Residue replacements in a minibinder against a DUF4783 domain-containing protein

Target, a DUF4783 domain-containing protein from Bacteroidota: MLKHLSLALAIAAHALPGLAQDVVKDRVVAALGTGNAKELALHFIPNIDLTVGGASDVYSKAQAEQILRRFFDENPPSGMVVEHQGQSKLGDRYYIGILRTRTGHFRVTFFLKRSGETMQVKQLRIEAGRTDH

Starting minibinder: SWKESYFEFLANNGESPEDYREYLRRNFPPEIAEEVFRRFQRRLREARRRNPPEDPEELKQMIFEAAVNGLADLIDLLERRRRELEAQ

This is the structural model for those sequences.
């Protein structure tokens, strides 16, 4: 048992970069879909490019958390789905999806950049969208 | 689909504003292509002002990100045009 656990851990370590981006993406999507601004902000780079409610600027993690907390209070989420994803040549990942809320749906775009052995959100855009499918 | 063509552009060509403008003009109605490009230029200009790129690769990444945001604009603008045509 211990020998097999050691092998499994070594295999996971060799795949760590890909595993980290999947874990961070899943946690960001879950935080958006549940309106958890504190959890969401844990994944931000220190100065994140944030667009919410028609305003766009660069904010600290703490500022971004407060802005998102107000947005989620005003628009309680009921779910988040990713419709499109991909990567840049530099390995940054992009995700485009729909945040459903009590007040309507929103187009969400976010970008993950590599930060050491993990990924962080460098840009998040939440805008009223037209996704009437 | 036009979305698949867009993703192929992002994967292979999203490194200059001129390449993006030409892609939009070739693939979308002129009024939509120019509106998306105008929004792209504004976003890129603002991003460069707030976080001036330190090297050419950072600038290429900013261009890529602005083009990804342009996909969201296209979805909205093309859907609005579709509804307008169906209402005629």
């Amino acid at each position: 048992m211990l020998k097999h656990l050691s092998l499994a851990l070594a295999i996971a370590a060799h795949a760590l970069p890909g595993l980290a981006q999947d874990v961070v993406k899943d946690r960001v999507v879950a935080a958006l879909g549940t309106g958890n601004a504190k959890e969401l902000a844990l994944h931000f780079i220190p100065n994140i490019d944030l667009t919410v409610g028609g305003a766009s600027d660069v904010y600290s993690k703490a500022q971004a958390e407060q802005i998102l907390r107000r947005f989620f209070d005003e628009n309680p989420p009921s779910g988040m789905v990713v419709e499109h994803q991909g990567q840049s040549k530099l390995g940054d990942r992009y995700y485009i999806g729909i945040l459903r809320t009590r007040t309507g749906h929103f187009r969400v775009t976010f970008f993950l950049k590599r930060s050491g052995e993990t990924m962080q959100v460098k840009q998040l855009r939440i805008e009223a969208g037209r996704t009437d499918h | 689909s036009w979305k698949e063509s867009y993703f192929e552009f992002l994967a292979n060509n999203g490194e200059s504003p001129e390449d993006y403008r030409e892609y939009l003009r070739r693939n979308f109605p002129p009024e939509i292509a120019e509106e998306v490009f105008r929004r792209f230029q504004r976003r890129l200009r603002e991003a460069r002002r707030r976080n001036p790129p330190e090297d050419p690769e950072e600038l290429k990444q900013m261009i890529f990100e602005a083009a990804v945001n342009g996909l969201a604009d296209l979805i909205d603008l093309l859907e609005r045009r579709r509804r307008e045509l169906e209402a005629q």

All structures and effects on binding described here were computed, and none was measured experimentally.

1. The variant p.Glu65Gln/p.Asn69Lys had far weaker predicted binding than the starting design, which served as the reference until bettered. In binder helix 4, Glu65 had formed a salt bridge with target Lys122 and a hydrogen bond with Gln123, while binder Asn69 had hydrogen-bonded to target Gln123 and Arg125. The variant could not be placed reliably on the target. Removing an acid and adding a lysine beside two basic residues probably spoiled the charge match, although neither replacement was tested alone.

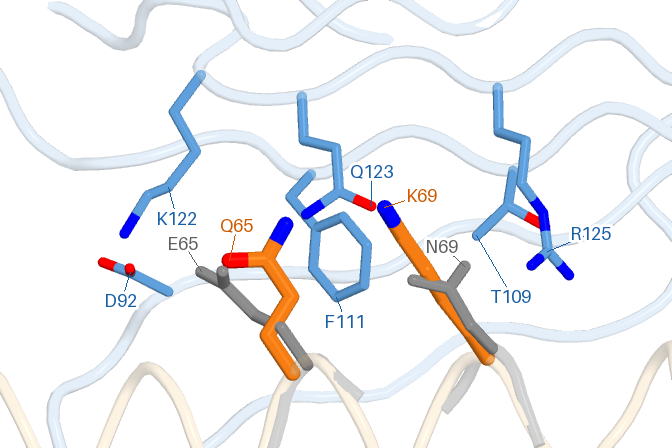
Replacements p.Glu65Gln/p.Asn69Lys are laid onto the earlier pose, with old side chains gray, new ones orange and target residues, including Lys122, Gln123 and Arg125, blue. Throughout, dashed lines are the polar contacts of just the one model drawn; a bond that most other predictions lack is treated as absent in the text.

2. With p.Val68Met/p.Arg83His, predicted affinity fell sharply. On binder helix 4, Val68 had rested against target Tyr94, Ile96 and Phe111, and binder Arg83 had paired with target Asp132 while lying near the like-charged Arg130. No dependable binding mode emerged. The longer methionine may have overfilled a hydrophobic patch suited to compact valine, but its effect could not be separated from that of the histidine.

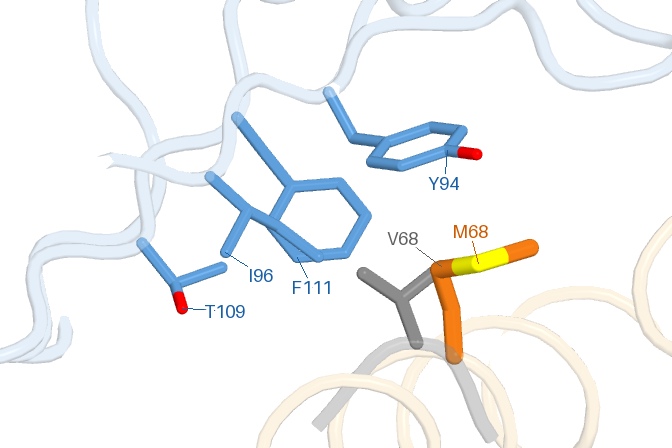
Replacement p.Val68Met is shown with target Tyr94, Ile96, Thr109 and Phe111.

3. The pair p.Ile75Val/p.Arg83Met was strongly disfavored by the calculation. Binder Ile75, in helix 4, had only grazed target Arg107, and valine shortened it by one carbon. Methionine at binder position 83 removed the charge that had attracted target Asp132 and opposed Arg130. The variant's position on the target became uncertain, a larger effect than these modest contacts readily explained.

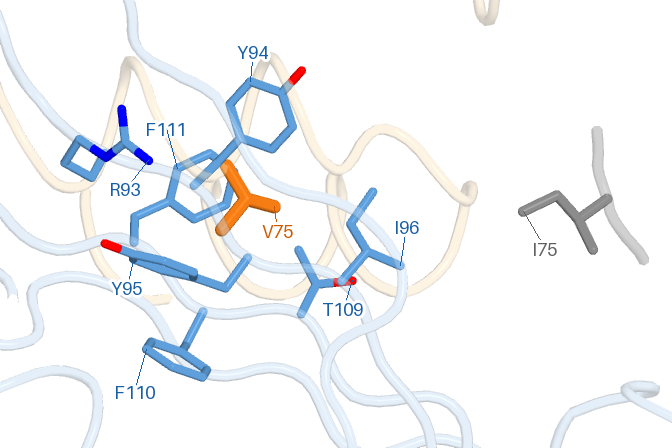
Replacement p.Ile75Val is laid onto the earlier pose, with target residues including Tyr94, Ile96 and Phe111.

4. Predicted affinity rose with p.Asp19Ala/p.Arg83Glu, and this variant became the reference. Binder Glu83 formed a salt bridge with target Arg130, turning a likely repulsion into an attraction at the cost of the old pairing with Asp132. Binder position 19, in helix 2, had no persistent target contact before or after. Elsewhere, binder Arg50 exchanged its contact with target Val58 for one with Ser56, and binder Gln61 gained one with target Leu90. The charge reversal offered the more direct explanation, though a contribution from the alanine was not excluded.

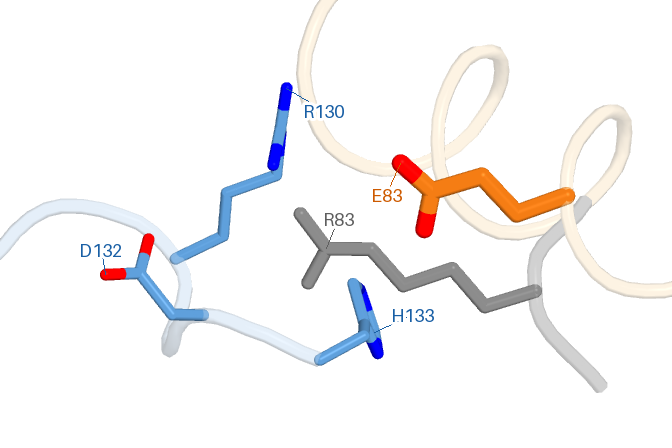
Replacement p.Arg83Glu is shown with target Arg130, Asp132 and His133.

5. The combination p.Phe7Leu/p.Ala72Trp was expected to hurt binding greatly. Phe7, in binder helix 1, had lain against target His84 and Tyr94, and Ala72, in binder helix 4, against target Arg107. The calculation found no convincing arrangement of the two chains. Leucine gave up an aromatic face, while tryptophan added a large ring system where a methyl group had met the target's sheet. Either could have disturbed the fit.

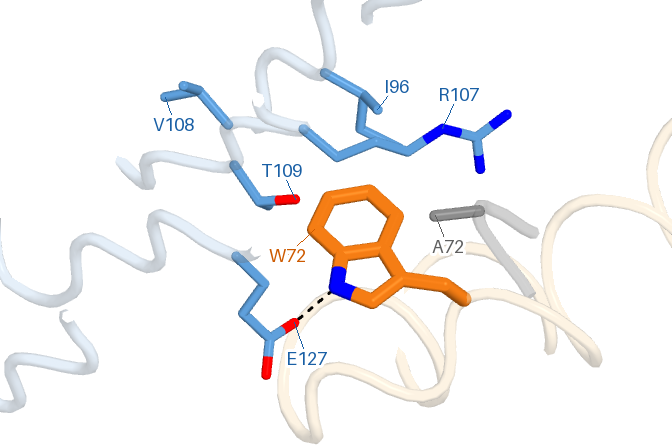
Replacement p.Ala72Trp is shown with target Ile96, Arg107, Thr109 and Glu127.

6. For p.Glu15Asp/p.Ala72Trp, predicted binding was much weaker. Glu15, in a binder loop, had formed a salt bridge with target Lys89, and aspartate kept that charge on a shorter side chain. The modelled complex was too uncertain to show whether the bridge survived. Because this variant shared its tryptophan with variant 5, crowding near target Arg107 was the more plausible cause.

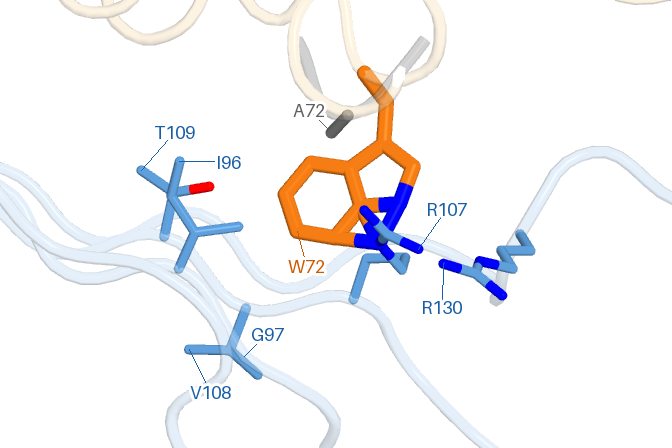
Replacement p.Ala72Trp appears with target Ile96, Arg107, Thr109 and Arg130.

7. The variant p.Glu15Asp/p.Lys60Arg was favored by the calculation, and both replacements joined those of variant 4 in the reference. Binder Asp15 kept the salt bridge with target Lys89, while position 60, in binder helix 4, made no lasting target contact as either lysine or arginine. Binder Asp76 lost its close contact with target Arg130. These contacts did not explain the gain, and neither replacement could be credited alone. Tolerance of Asp15 here did, however, further implicate the tryptophan in variant 6.

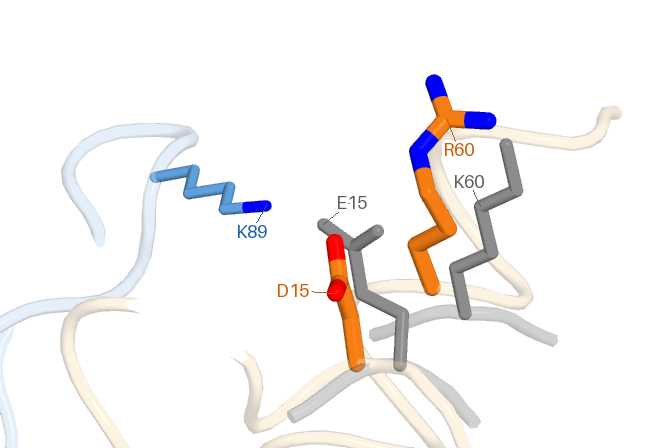
Replacements p.Glu15Asp/p.Lys60Arg are shown with target Lys89.

8. With p.Gln61Glu/p.Glu83Arg, predicted affinity fell far below that of the new reference. Gln61, in binder helix 4, had hydrogen-bonded to target Ser88 and Asp92 and leaned on Leu90, and binder Glu83 had paired with target Arg130. The binder shifted, leaving neither new side chain in steady contact, and the bridge from binder Asp15 to target Lys89 was lost, as was packing against target Lys122 and Phe111. Each replacement set a like charge beside a former partner, so repulsion at both ends of the helix may have displaced it.

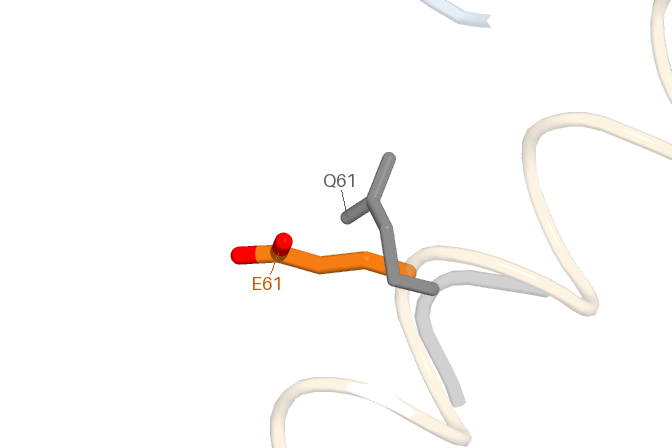
Replacement p.Gln61Glu is shown with the old binder laid onto the new pose and no target residue near enough to be drawn.

9. The replacements p.Glu65Trp/p.Asp76Leu were heavily disfavored by the calculation. Binder Glu65 had lain against target Phe111 and engaged Lys122 and Gln123 through its carboxylate, despite the nearby acid Asp92. Binder Asp76, further along helix 4, had only brushed target Gly129 and Arg130. No trustworthy placement was obtained. Exchanging the well-connected glutamate for a bulky, uncharged ring seemed the likelier cause, although the leucine was not assessed separately.

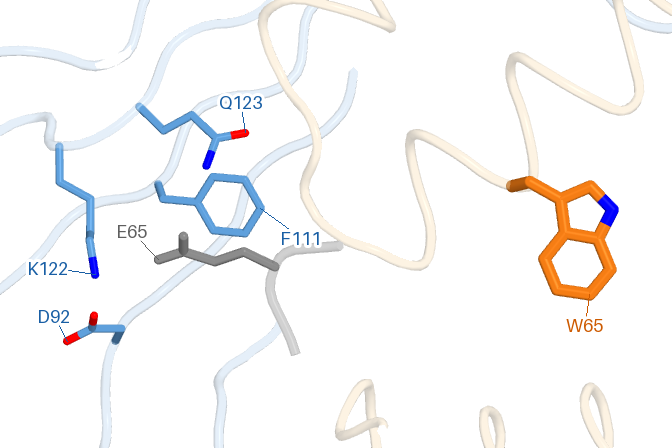
Replacement p.Glu65Trp is laid onto the earlier pose beside target Asp92, Phe111, Lys122 and Gln123.

10. Predicted binding of p.Glu65Trp/p.Asn69Leu was far weaker. In the reference, binder Asn69 had touched target Phe111 and Arg125 and, like binder Glu65 one helical turn away, had hydrogen-bonded to target Gln123. The variant had no well-defined orientation on the target. Neither new side chain could form a salt bridge with target Lys122, and leucine offered no hydrogen-bonding group, suggesting that added hydrophobic surface could not substitute for these polar interactions.

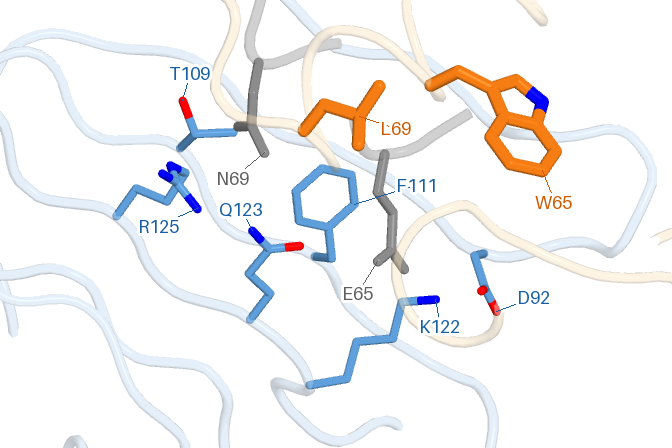
Replacements p.Glu65Trp/p.Asn69Leu are shown with target Phe111, Lys122, Gln123 and Arg125.

11. The pair p.Ala72His/p.Glu83Ser was expected to hurt binding severely. Binder Ala72 had made only slight contact with target Arg107 and Glu127 in this reference, and binder Glu83 had bridged to target Arg130. The complex could not be modelled with confidence. Histidine, like tryptophan, may have been too large for the space between helix and sheet, while the short, neutral serine could not preserve the salt bridge. Their shares in the loss were unresolved.

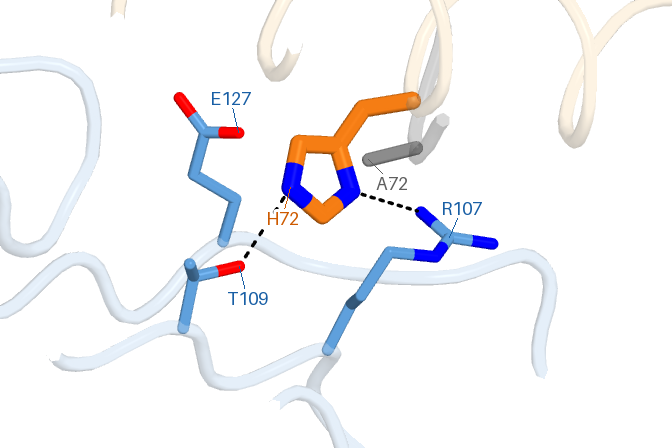
Replacement p.Ala72His is shown with target Arg107, Thr109 and Glu127.

12. Predicted affinity fell with p.Asn12Glu/p.Gln61Glu. Position 12, in binder helix 1, kept its backbone hydrogen bond with target Lys89. Binder Glu61 still hydrogen-bonded to target Ser88 and touched Leu90, but the hydrogen bond to target Asp92 gave way to a close approach of two negative charges. A glutamine amide can donate a hydrogen bond to aspartate, whereas ionized glutamate cannot. That difference plausibly contributed both here and to the larger loss in variant 8, which had also reversed the charge at binder position 83.

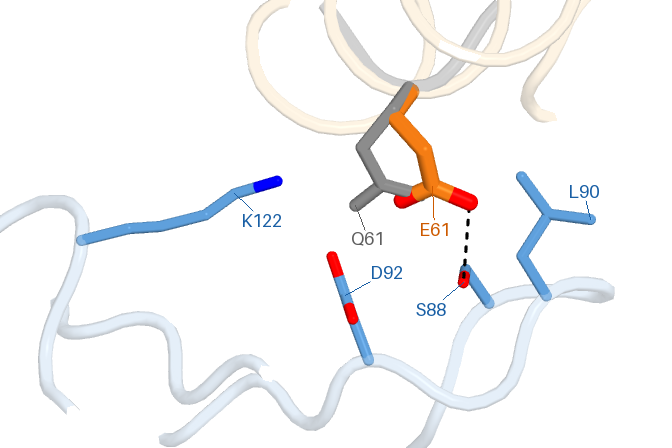
Replacement p.Gln61Glu is shown with target Ser88, Leu90, Asp92 and Lys122.

13. When p.Phe7Leu/p.Ala72Trp was applied to the current reference, predicted binding was again much weaker. Here binder Phe7 had nestled against target His84, Tyr94 and Ile96, and binder Ala72 had sat just within reach of target Arg107 and Glu127. As in variant 5, no reliable complex emerged. The replacements adopted since then did not rescue this pair, and both lost aromatic packing and added bulk remained possible causes.

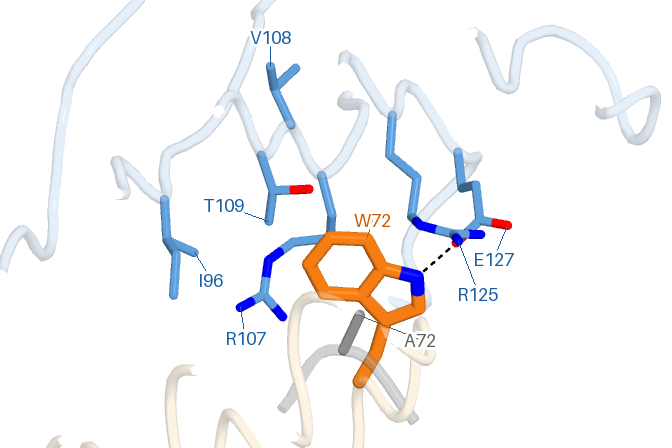
Replacement p.Ala72Trp is drawn with target Ile96, Arg107, Arg125 and Glu127.

14. For p.Asn12Glu/p.Ala72Trp, predicted affinity dropped steeply. Binder Asn12 had made a backbone hydrogen bond with target Lys89, and binder Ala72 had skimmed target Arg107 and Glu127, but the variant's contacts could not be assigned. Since Glu12 had preserved that hydrogen bond in variant 12, the tryptophan was the stronger suspect. Every enlargement of binder position 72 had accompanied a large predicted loss, suggesting that alanine was useful chiefly for its small size.

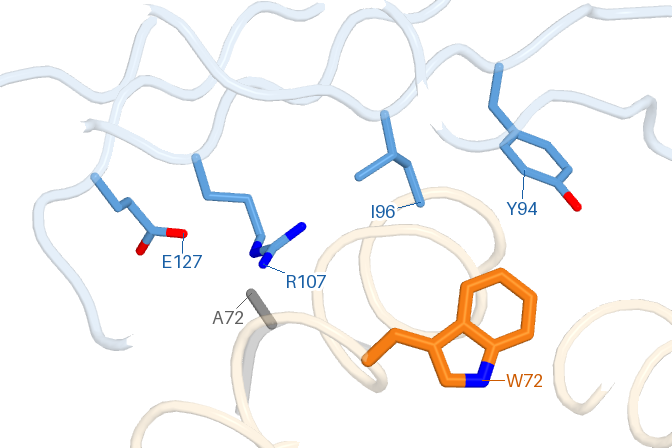
Replacement p.Ala72Trp is laid onto the earlier pose with target Tyr94, Ile96, Arg107 and Glu127.

15. The variant p.Ala11Asn/p.Asn69Gln was disfavored by the calculation. Position 11, in binder helix 1, stayed peripheral, grazing target Gln87 as well as Lys89. Binder Gln69 remained against target Arg125, but hydrogen-bonded to Thr109 instead of Gln123 and no longer lay on Phe111. Binder Asn12 also lost its backbone hydrogen bond with target Lys89, while binder Arg50 regained contact with target Val58. One extra methylene appeared to redirect the amide at position 69, although the changes in helix 1 could also have accounted for the decline.

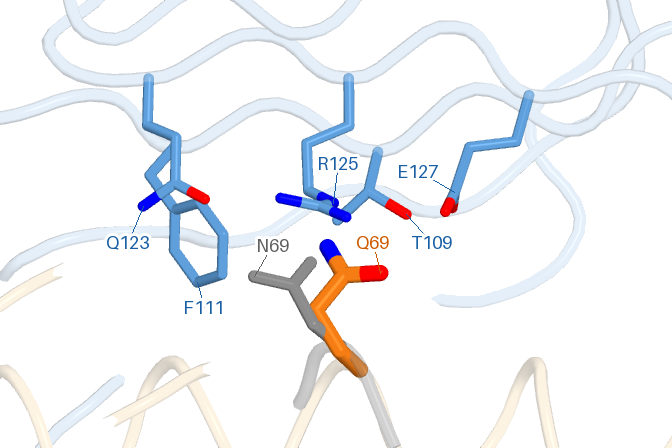
Replacement p.Asn69Gln is shown with target Thr109, Phe111, Gln123 and Arg125.

16. With p.Asn51Val/p.Asn69Trp, predicted binding weakened greatly. Binder position 51, in a loop, lost its marginal contact with target Val58. Binder Trp69 lay across target Thr109, Arg125 and Glu127, without the asparagine's hydrogen bond to Gln123 or contact with Phe111. The binder moved on the target: its Phe7 parted from target Ile96, and its Gln61 lost the hydrogen bond to target Ser88 and packing against Asp92. Accommodating the indole ring may thus have cost interactions well beyond the replaced site.

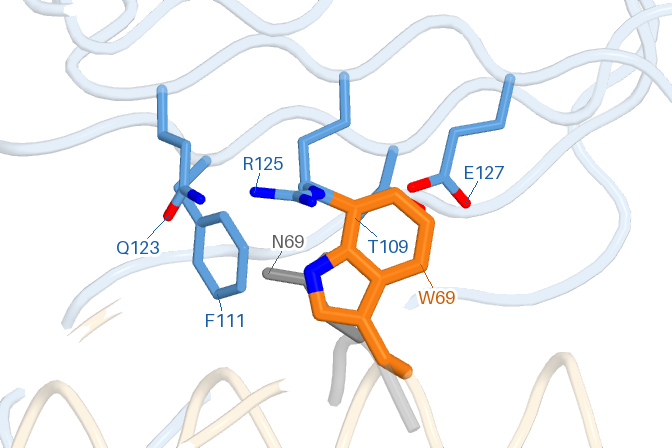
Replacement p.Asn69Trp is shown with target Thr109, Phe111, Gln123, Arg125 and Glu127.

17. The combination p.Arg50His/p.Ile75Tyr was expected to hurt binding by a wide margin. Arg50, in binder helix 3, had formed a salt bridge with target Asp49 and touched Asp57, while binder Ile75 had rested on target Arg107. No credible binding geometry was found. Histidine, shorter and mostly neutral, was unlikely to maintain the bridge, and tyrosine may have crowded the sheet, but the two effects were not distinguished.

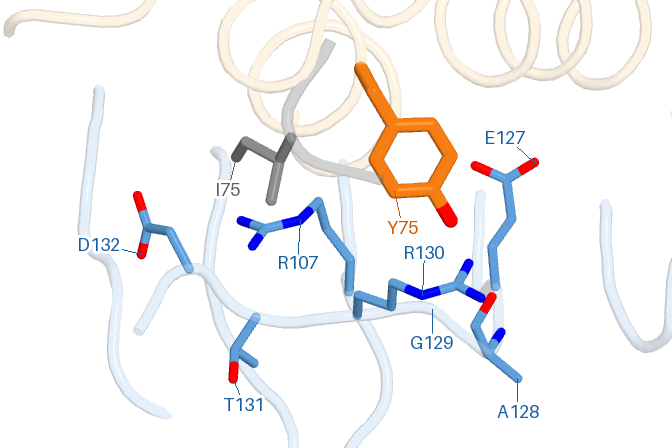
Replacement p.Ile75Tyr is laid onto the earlier pose with target residues including Arg107, Glu127 and Arg130.

The best design overall was variant 7, which carried p.Glu15Asp/p.Asp19Ala/p.Lys60Arg/p.Arg83Glu relative to the start. Its predicted binding was far stronger than that of the starting design, and its interface was modelled with confidence.

Final minibinder: SWKESYFEFLANNGDSPEAYREYLRRNFPPEIAEEVFRRFQRRLREARRRNPPEDPEELRQMIFEAAVNGLADLIDLLERRREELEAQ

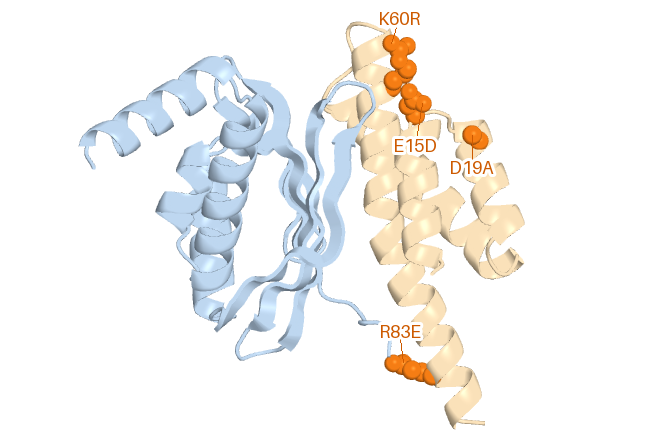
The whole final complex is shown with the target pale blue, the binder pale orange and side chains that differ from the start as orange spheres.

Taken together, the predictions favored a binder that laid helix 4 across the target's strands and kept a hydrophobic center. Binder Phe7, Phe64, Val68 and Leu71 covered target Tyr94, Ile96 and Phe111, with aromatic rings at the first two positions and aliphatic side chains at the others. Beside them, the favored design kept a small alanine at binder position 72 and an isoleucine at 75 near target Arg107. Because replacements always came in pairs, and binder Phe64 and Leu71 were never varied, these single-position preferences remained inferences.

Around that center, the calculation favored polar side chains of matching length and charge: glutamine at binder position 61 for target Ser88 and Asp92, glutamate at 65 for target Lys122 and Gln123, and asparagine at 69 for target Gln123. At the rim, it favored acids at binder positions 15 and 83, opposite target Lys89 and Arg130, and arginine at 50, opposite target Asp49. The changes to avoid, according to the predictions, were added bulk at binder positions 68, 72 and 75, an acid at 61, loss of the acid at 65 or 83, and a longer, basic or hydrophobic side chain at 69.